# Reshaping an antibody against a PAS domain-containing protein

The starting design is an antibody Fv modelled against a PAS domain-containing protein from Salipaludibacillus neizhouensis.

Target: MDISCKKILKENKNYYQSFYQYNPDAILSFDLAGIILNGNESVENLTGYSIRELRGSRLNSLVIEEIDSNLLHYLLIKAEEGLIENTKVAIRNKSGERVELAIQTAPLFVNDDVIGIYGILKG

Starting design: VH: EVQLVQSGAEVKKPGESLKISCQAFGYRFIRYAIEWIRQMPGQGLEWIGLIYPLDSDTNYNENFKGQATLSADKSSSTAYLQWSSLKASDTAMYFCARQDYKDKYARLLHYWGQGTMVTVSS VL: DVVMTQTPLSLPVTPGEPASISCTSGQSVDPENGRSLLHWYLQKPGQSPKLLIYKISNRFSGVPDRFSGSGSGTDFTLKISRVEAEDVGVYFCSQLYGNKYTFGQGTKLEIK

This is the structural model for those sequences.
Amino acid sequence: MDISCKKILKENKNYYQSFYQYNPDAILSFDLAGIILNGNESVENLTGYSIRELRGSRLNSLVIEEIDSNLLHYLLIKAEEGLIENTKVAIRNKSGERVELAIQTAPLFVNDDVIGIYGILKG
Amino acid sequence: EVQLVQSGAEVKKPGESLKISCQAFGYRFIRYAIEWIRQMPGQGLEWIGLIYPLDSDTNYNENFKGQATLSADKSSSTAYLQWSSLKASDTAMYFCARQDYKDKYARLLHYWGQGTMVTVSS
Amino acid sequence: DVVMTQTPLSLPVTPGEPASISCTSGQSVDPENGRSLLHWYLQKPGQSPKLLIYKISNRFSGVPDRFSGSGSGTDFTLKISRVEAEDVGVYFCSQLYGNKYTFGQGTKLEIK
Repeated sequence: MDISCKKILKENKNYYQSFYQYNPDAILSFDLAGIILNGNESVENLTGYSIRELRGSRLNSLVIEEIDSNLLHYLLIKAEEGLIENTKVAIRNKSGERVELAIQTAPLFVNDDVIGIYGILKG
Repeated sequence: EVQLVQSGAEVKKPGESLKISCQAFGYRFIRYAIEWIRQMPGQGLEWIGLIYPLDSDTNYNENFKGQATLSADKSSSTAYLQWSSLKASDTAMYFCARQDYKDKYARLLHYWGQGTMVTVSS
Repeated sequence: DVVMTQTPLSLPVTPGEPASISCTSGQSVDPENGRSLLHWYLQKPGQSPKLLIYKISNRFSGVPDRFSGSGSGTDFTLKISRVEAEDVGVYFCSQLYGNKYTFGQGTKLEIK
């Protein structure tokens, strides 16, 4: 049982990593200041930017309209407060095209402290 | 308790610059935008713009672009309004106010600083 | 820019009587649409403005129930059912349209 149990736990971690990387939805992670830390392959497909190009920038830098930038700030504030929020925004992809997105943000907890934020983006 | 404390009244000559401060107490400074509004003598209110202290992103009233500059210092929990090349018509009470939300759209201004009177005269 | 017009600009009232302030906007308000919202502010003598009513008719926390807001489209009304001495000040309607705040000229409420 001990060997079988350890194998199941290891396989579950691999499934979670694969689920993240190959998820059809774009997943981004941010620090508490809204700086992009990482993302899965679907982020690159959706935005046209590689994760290397996105890392260190703000999602707001892609946003077309100023009201959408305010809505993203609202989501970041609420995620820091431990809340899940969502909105629709328009971004400009690498090709210069307008892309309408639904974005949902959620806090990343360690114990009771929010240490980061992730967003799920759907085109 | 939420409190915004502004720097004191100033008397300026035309062509001089202005920098007024708005120090925040009683809440996490990075969680809320600071909005700036002025009130000219005997007149109504004009929105100048806002700043998000979290990332220093700003939005300005088009009428004040090129004149007003907003900044924030997270370490001192202080927002600043700078105004270049003052005119007599810029004589006003200048307020900072903290953004509050009821929902993602209902941007509300409930907590205000006490105001900074700026007089521009030759 | 949005143009907001308040009437009257000066409103003397006997204590205990009702008061009514009108606000007309050049841009339609839709509380279900997040791009166009209407609020009311009160500036008491010597004080900073304070939020009174948001999204046309919602009283902010601590605002007495003698204050009520109503209206739709471009025409809005703030009513005070029984004016008290503490209600003196300047009342502003404001519109949040997209990213911008715009304010009416203000209505100065005074005790006769």

Numbering runs sequentially along each chain. Antibody residues carry VH or VL, and all others belong to the target. Structures and outcomes alike are computed rather than measured, with each effect drawn from a comparison of predicted interfaces.

VH Y52, VH Y101, VH K104 and VH Y105 gather around the helical stretch from N70 to Y74, while VH L54 rests on A33. Salt bridges join VH R31 to E80, VH D55 to R58 and VL R35 to E65. Each round mutates the reference, meaning the best design so far.

## VH Y52T/N59K/R107S

What happens when a tyrosine facing the helix shrinks, alongside two charge changes? Predicted binding is weaker. VH Y52 lies against N70 and H73 and hydrogen-bonds to N70, whereas threonine only grazes H73. The other two positions lose faint contacts, and the antibody shifts. The missing ring is a plausible cause.

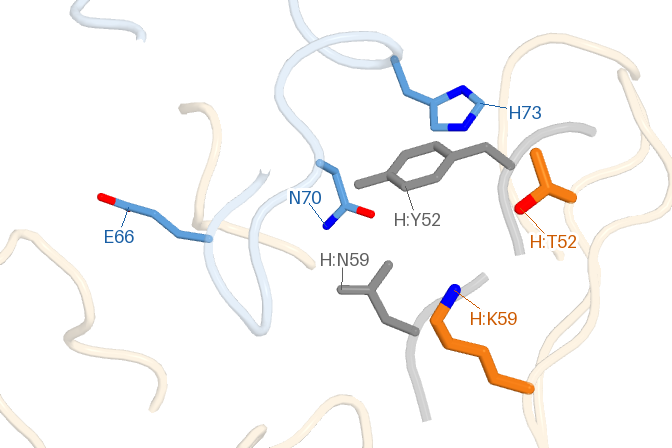
VH Y52T/N59K, with old side chains in gray, new ones in orange and target E66, N70 and H73 in blue. Here and below, any dashes link polar atoms that lie close in one sampled model; the text goes by what most predictions agree on, which may be fewer bonds.

## VH L54V/K104R and VL N99E

Are two conservative swaps and a new acid tolerated? The predicted effect is strongly negative, and no reliable binding arrangement emerges. In the reference, VH L54 meets A33, VH K104 meets L71 and Y74, and VL N99 hydrogen-bonds to E66 and N70. Glutamate beside E66 may be repelled.

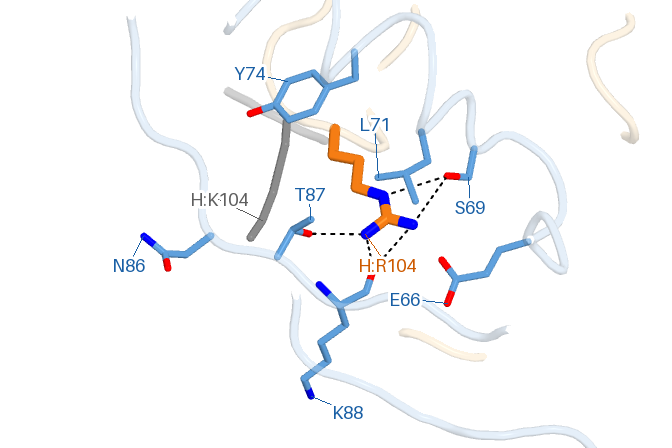
VH K104R with target L71, Y74 and N86.

## VH K104P/A106S

How does CDR-H3 take a proline and a serine? The modelled interface deteriorates. Proline keeps the lysine's contact with Y74 but loses L71 and the hydrogen bond to the N86 backbone. Serine finds no lasting partner, and new bonds elsewhere to K88 and D68 apparently fail to compensate.

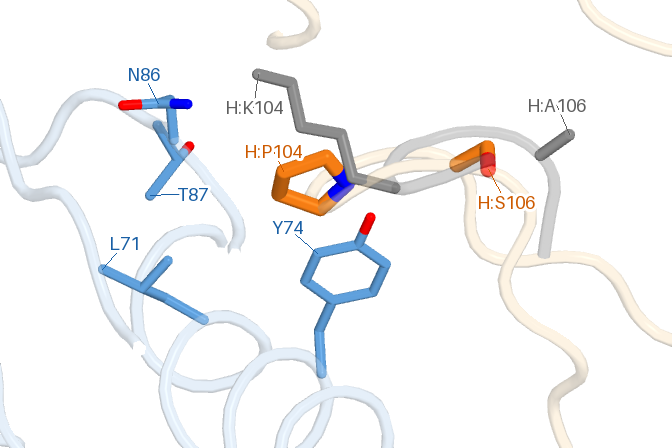
VH K104P/A106S with target L71, Y74, N86 and T87.

## VH I30E/N59R/D103E

Do positions at the fringe matter? Predicted binding is much weaker, and the antibody's placement becomes uncertain. Beforehand, VH N59 brushes E66, VH D103 brushes Y74 and VH I30 has no stable contact, so the contacts do not explain this loss.

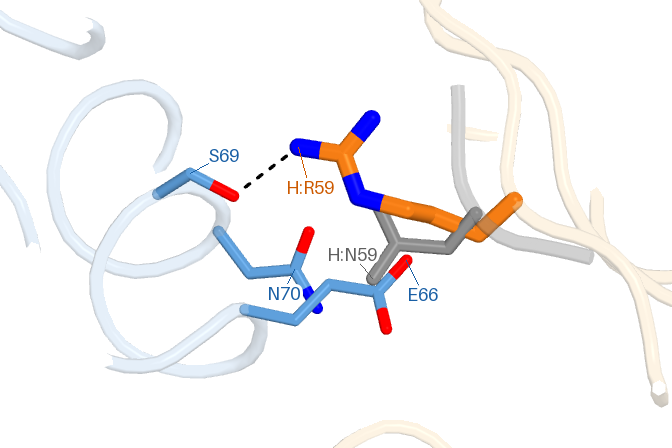
VH N59R with target E66, S69 and N70.

## VH D55Y/K104P

What if the proline comes with a tyrosine in CDR-H2? The modelled interface improves, and both mutations enter the reference. Tyrosine gives up the aspartate's salt bridge to R58 and bond to H73, but lies against A33 and R58 and hydrogen-bonds to the A33 backbone. VH D57 takes over the salt bridge, and the proline's backbone bonds to N70. Since proline also appears in a losing pair, tyrosine seems the likelier contributor, though neither is tested alone.

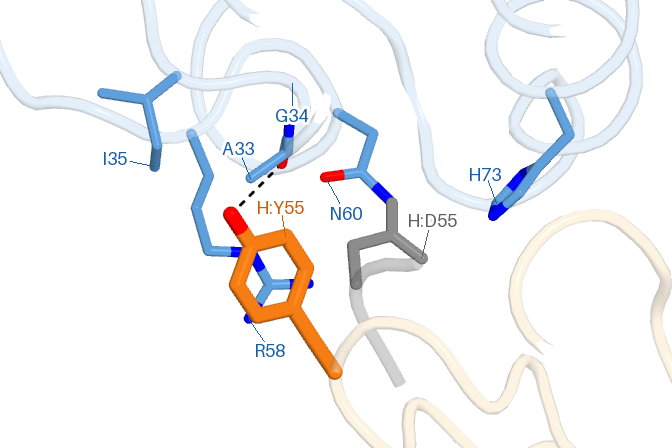
VH D55Y with target A33, R58 and H73.

## VH L54K/T58N and VL G98L

Can lysine stand in for leucine while two peripheral residues change? The predicted effect is sharply negative, leaving no dependable pose. Lysine brings charge to a nonpolar contact with A33, and leucine may crowd I67, which VL G98 only skims. VH T58 has no regular contact to lose.

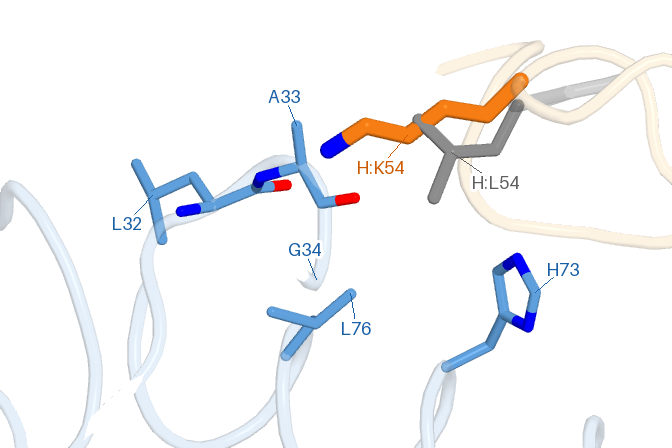
VH L54K overlaid on the reference pose, with target L32, A33 and H73.

## VH A33Q/A106S and VL N33Y

What comes of enlarging three residues that lack steady partners? The modelled interface deteriorates badly. Glutamine reaches N70 and H73, tyrosine grazes K88 and serine stays unengaged. Meanwhile, N70 loses its packing with VH Y52 and its bond to the VH P104 backbone, suggesting that new contacts can displace more useful ones.

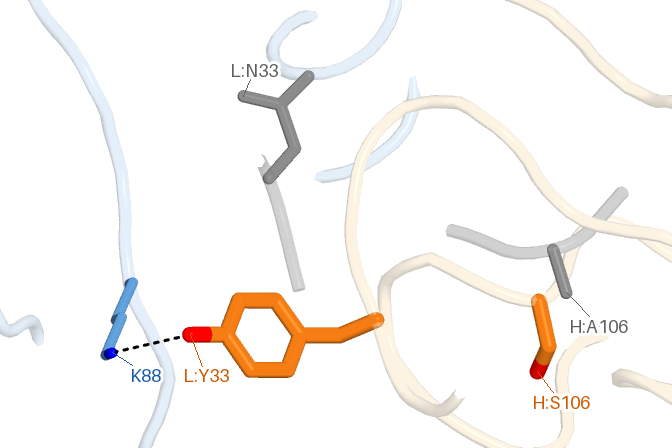
VL N33Y and VH A106S with target K88, the old binder overlaid on the new pose.

## VH Y32K/L54W/Y55L

Suppose two tyrosines go and a tryptophan arrives? Predicted binding is far weaker, with no trustworthy placement. The original residues cover I77, A33 and R58. Leucine cannot reproduce the tyrosine hydroxyl's hydrogen bonding, and tryptophan may be too bulky beside A33.

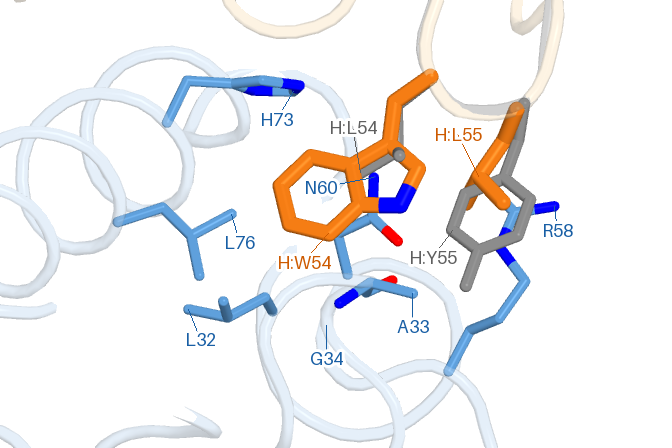
VH L54W/Y55L overlaid on the reference pose, with target A33, R58 and H73.

## VH Y32N/Y52D/K102L

And if two tyrosines become small polar residues while a lysine becomes leucine? The predicted effect is positive, making this the reference. Aspartate hydrogen-bonds to S69 and H73, replacing the ring's broader contact with S69, N70 and H73. Asparagine loosens the contact with I77, and leucine just reaches Y74. The pose shifts, bringing VH R31 and VH L54 to H73 and VH P104 to L71, so the benefit may lie in reseating the whole antibody.

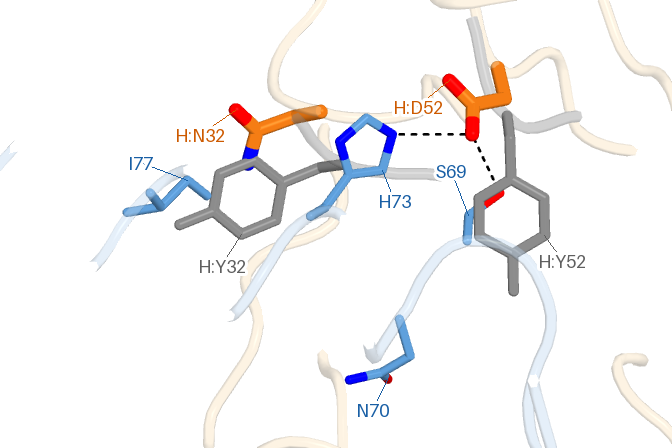
VH Y32N/Y52D with target S69, N70, H73 and I77.

## VH R31Q/L54E/A106Q

How do two glutamines and a glutamate fare? The predicted effect is heavily negative, and the complex has no convincing arrangement. In the reference, VH R31 stretches across L76 and I77 and forms a salt bridge with E80, which glutamine cannot do. Glutamate may suit A33 less well than leucine does, while VH A106 has only glancing contacts with I67 and N70.

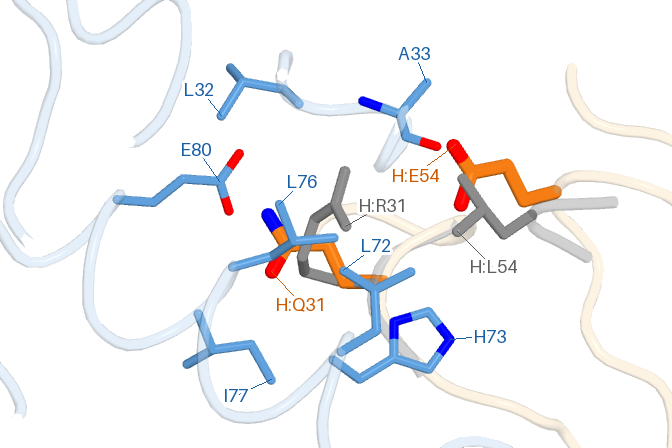
VH R31Q/L54E overlaid on the reference pose, with target A33, H73, I77 and E80.

## VH Q99V/A106S and VL Y101S

Can three residues with little direct contact make a difference? Predicted binding is stronger, and all three mutations are carried forward. The VH S106 backbone bonds to N70 and VL L96 settles against I67, although contacts with S69, R58 and K88 are lost. Neither VH V99 nor VL S101 steadily touches the target. As VH A106S also appears in two losing rounds, these smaller side chains may help by letting the loops resettle.

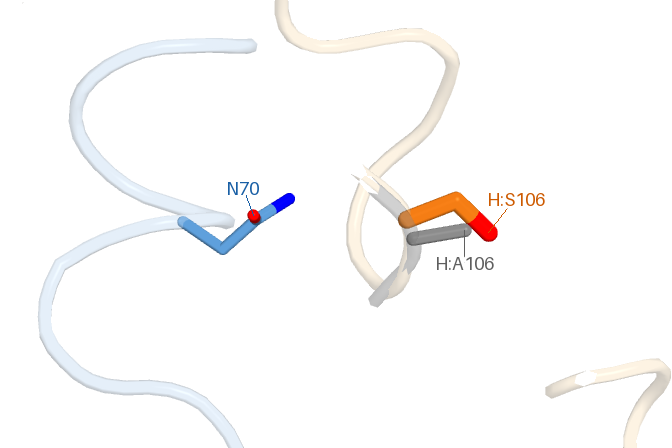
VH A106S with target N70.

## VH D52L/S106H/R107Q

What follows from changing partners of H73, N70 and I67 together? Predicted binding becomes much weaker, with the pose left unresolved. Leucine cannot make the aspartate's hydrogen bond to H73, histidine may crowd the backbone approach to N70, and glutamine may not match the arginine's contact with I67.

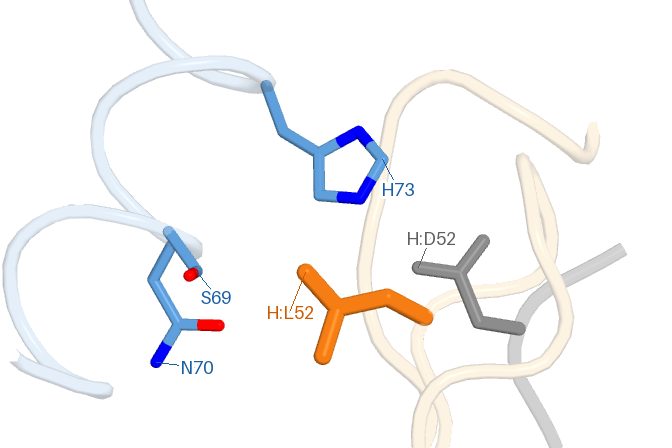
VH D52L with target S69, N70 and H73.

## VH R31S/Y105R/R107L

What if two arginines leave and another appears? The modelled interface deteriorates greatly. Serine keeps the backbone bond to H73 but loses L32, L76, I77 and E80. VH R105 lacks the tyrosine's bond to the K88 backbone, and VH L107 meets N70 instead of I67. N70 also loses its bonds to the VH D103 and VH P104 backbones, so the damage spans both loops.

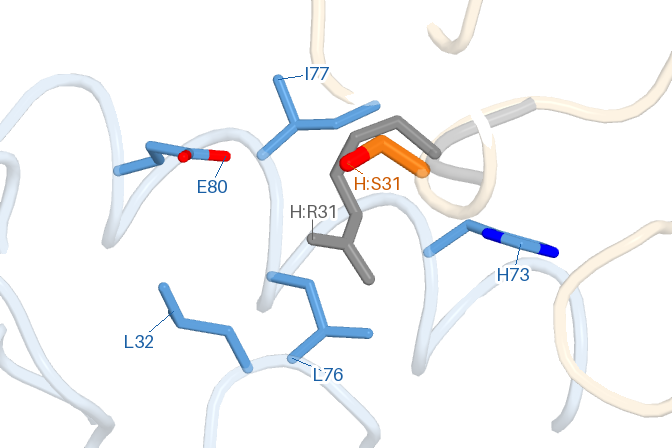
VH R31S with target L32, H73, L76, I77 and E80.

## VH R28Y/Y55G/L102M

Does it help to add one tyrosine, remove another and introduce methionine? The predicted effect is negative. VH Y28 forfeits the arginine's salt bridge to E80, and glycine loses the A33 backbone bond and most contact with R58. Methionine, like leucine, merely skims Y74. Backbone bonds from CDR-H3 to N70 also disappear, and new salt bridges to R58 and D68 seem insufficient.

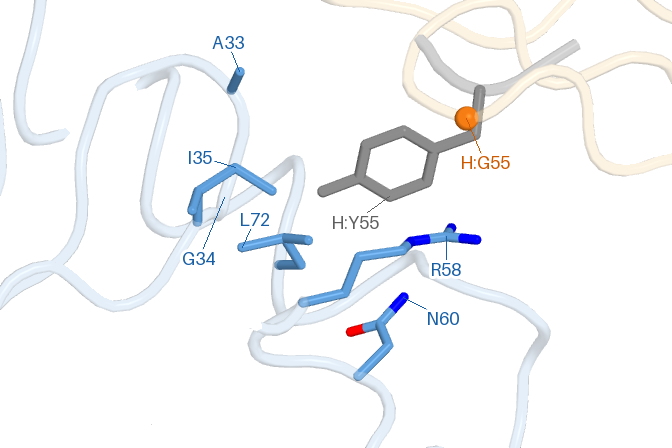
VH Y55G with target A33, R58 and L72.

## VH D52E/Y55E/S106R

How does the site receive three long, charged side chains? Predicted binding is far weaker. VH E52 hydrogen-bonds to S69 and H73, but neither it nor VH L54 now nestles against H73. VH E55 stays on R58 without the A33 bond, and VH R106 loses the backbone bond to N70. Close fit may matter more here than added charge.

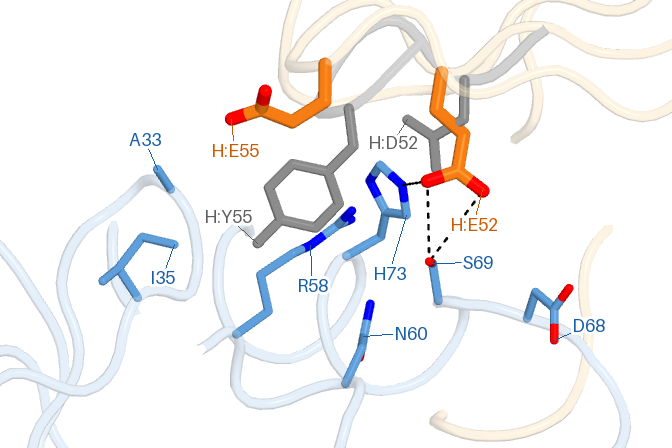
VH D52E/Y55E with target A33, R58, S69 and H73.

## The resulting design and what the target favors

The best design carries VH Y32N/Y52D/D55Y/Q99V/K102L/K104P/A106S and VL Y101S. Its interface is confidently modelled, and its predicted binding is far stronger than at the start.

Final design: VH: EVQLVQSGAEVKKPGESLKISCQAFGYRFIRNAIEWIRQMPGQGLEWIGLIDPLYSDTNYNENFKGQATLSADKSSSTAYLQWSSLKASDTAMYFCARVDYLDPYSRLLHYWGQGTMVTVSS VL: DVVMTQTPLSLPVTPGEPASISCTSGQSVDPENGRSLLHWYLQKPGQSPKLLIYKISNRFSGVPDRFSGSGSGTDFTLKISRVEAEDVGVYFCSQLYGNKSTFGQGTKLEIK

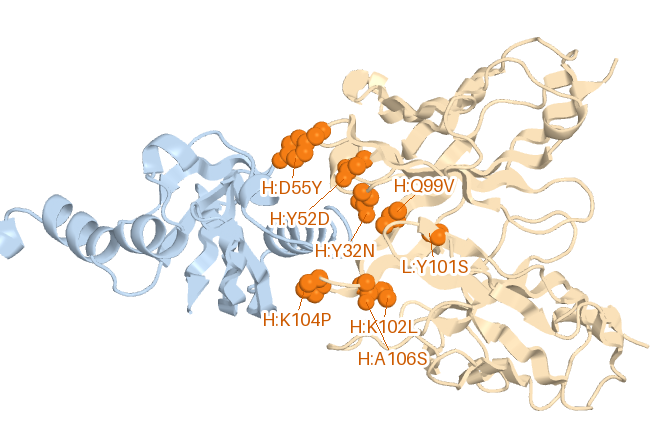
The final complex, with the target pale blue, the binder pale orange and the mutated side chains as orange spheres.

Because mutations come in groups, preferences at single positions remain inferences. The predictions favor a CDR-H3 that hugs the helix: aromatic VH Y101 across N70, H73, Y74 and I77, compact VH P104 against L71, Y74 and T87, and the backbones of VH D103, VH P104 and VH S106 bonded to N70. Nearby, VH Y105 bonds to K88, VH R107 and VL L96 cover I67, VL R35 pairs with E66, and VL N99 bonds to D68.

In the other VH loops, they favor arginines at VH 28 and VH 31 for E80, a short acid at VH 52 for H73, leucine at VH 54 against A33 and H73, and tyrosine at VH 55 for A33 and R58. They argue against replacing VH L54, VH R31 or VH R107, placing bulky residues at VH 106, and trading snug packing or backbone bonds to N70 for extra salt bridges.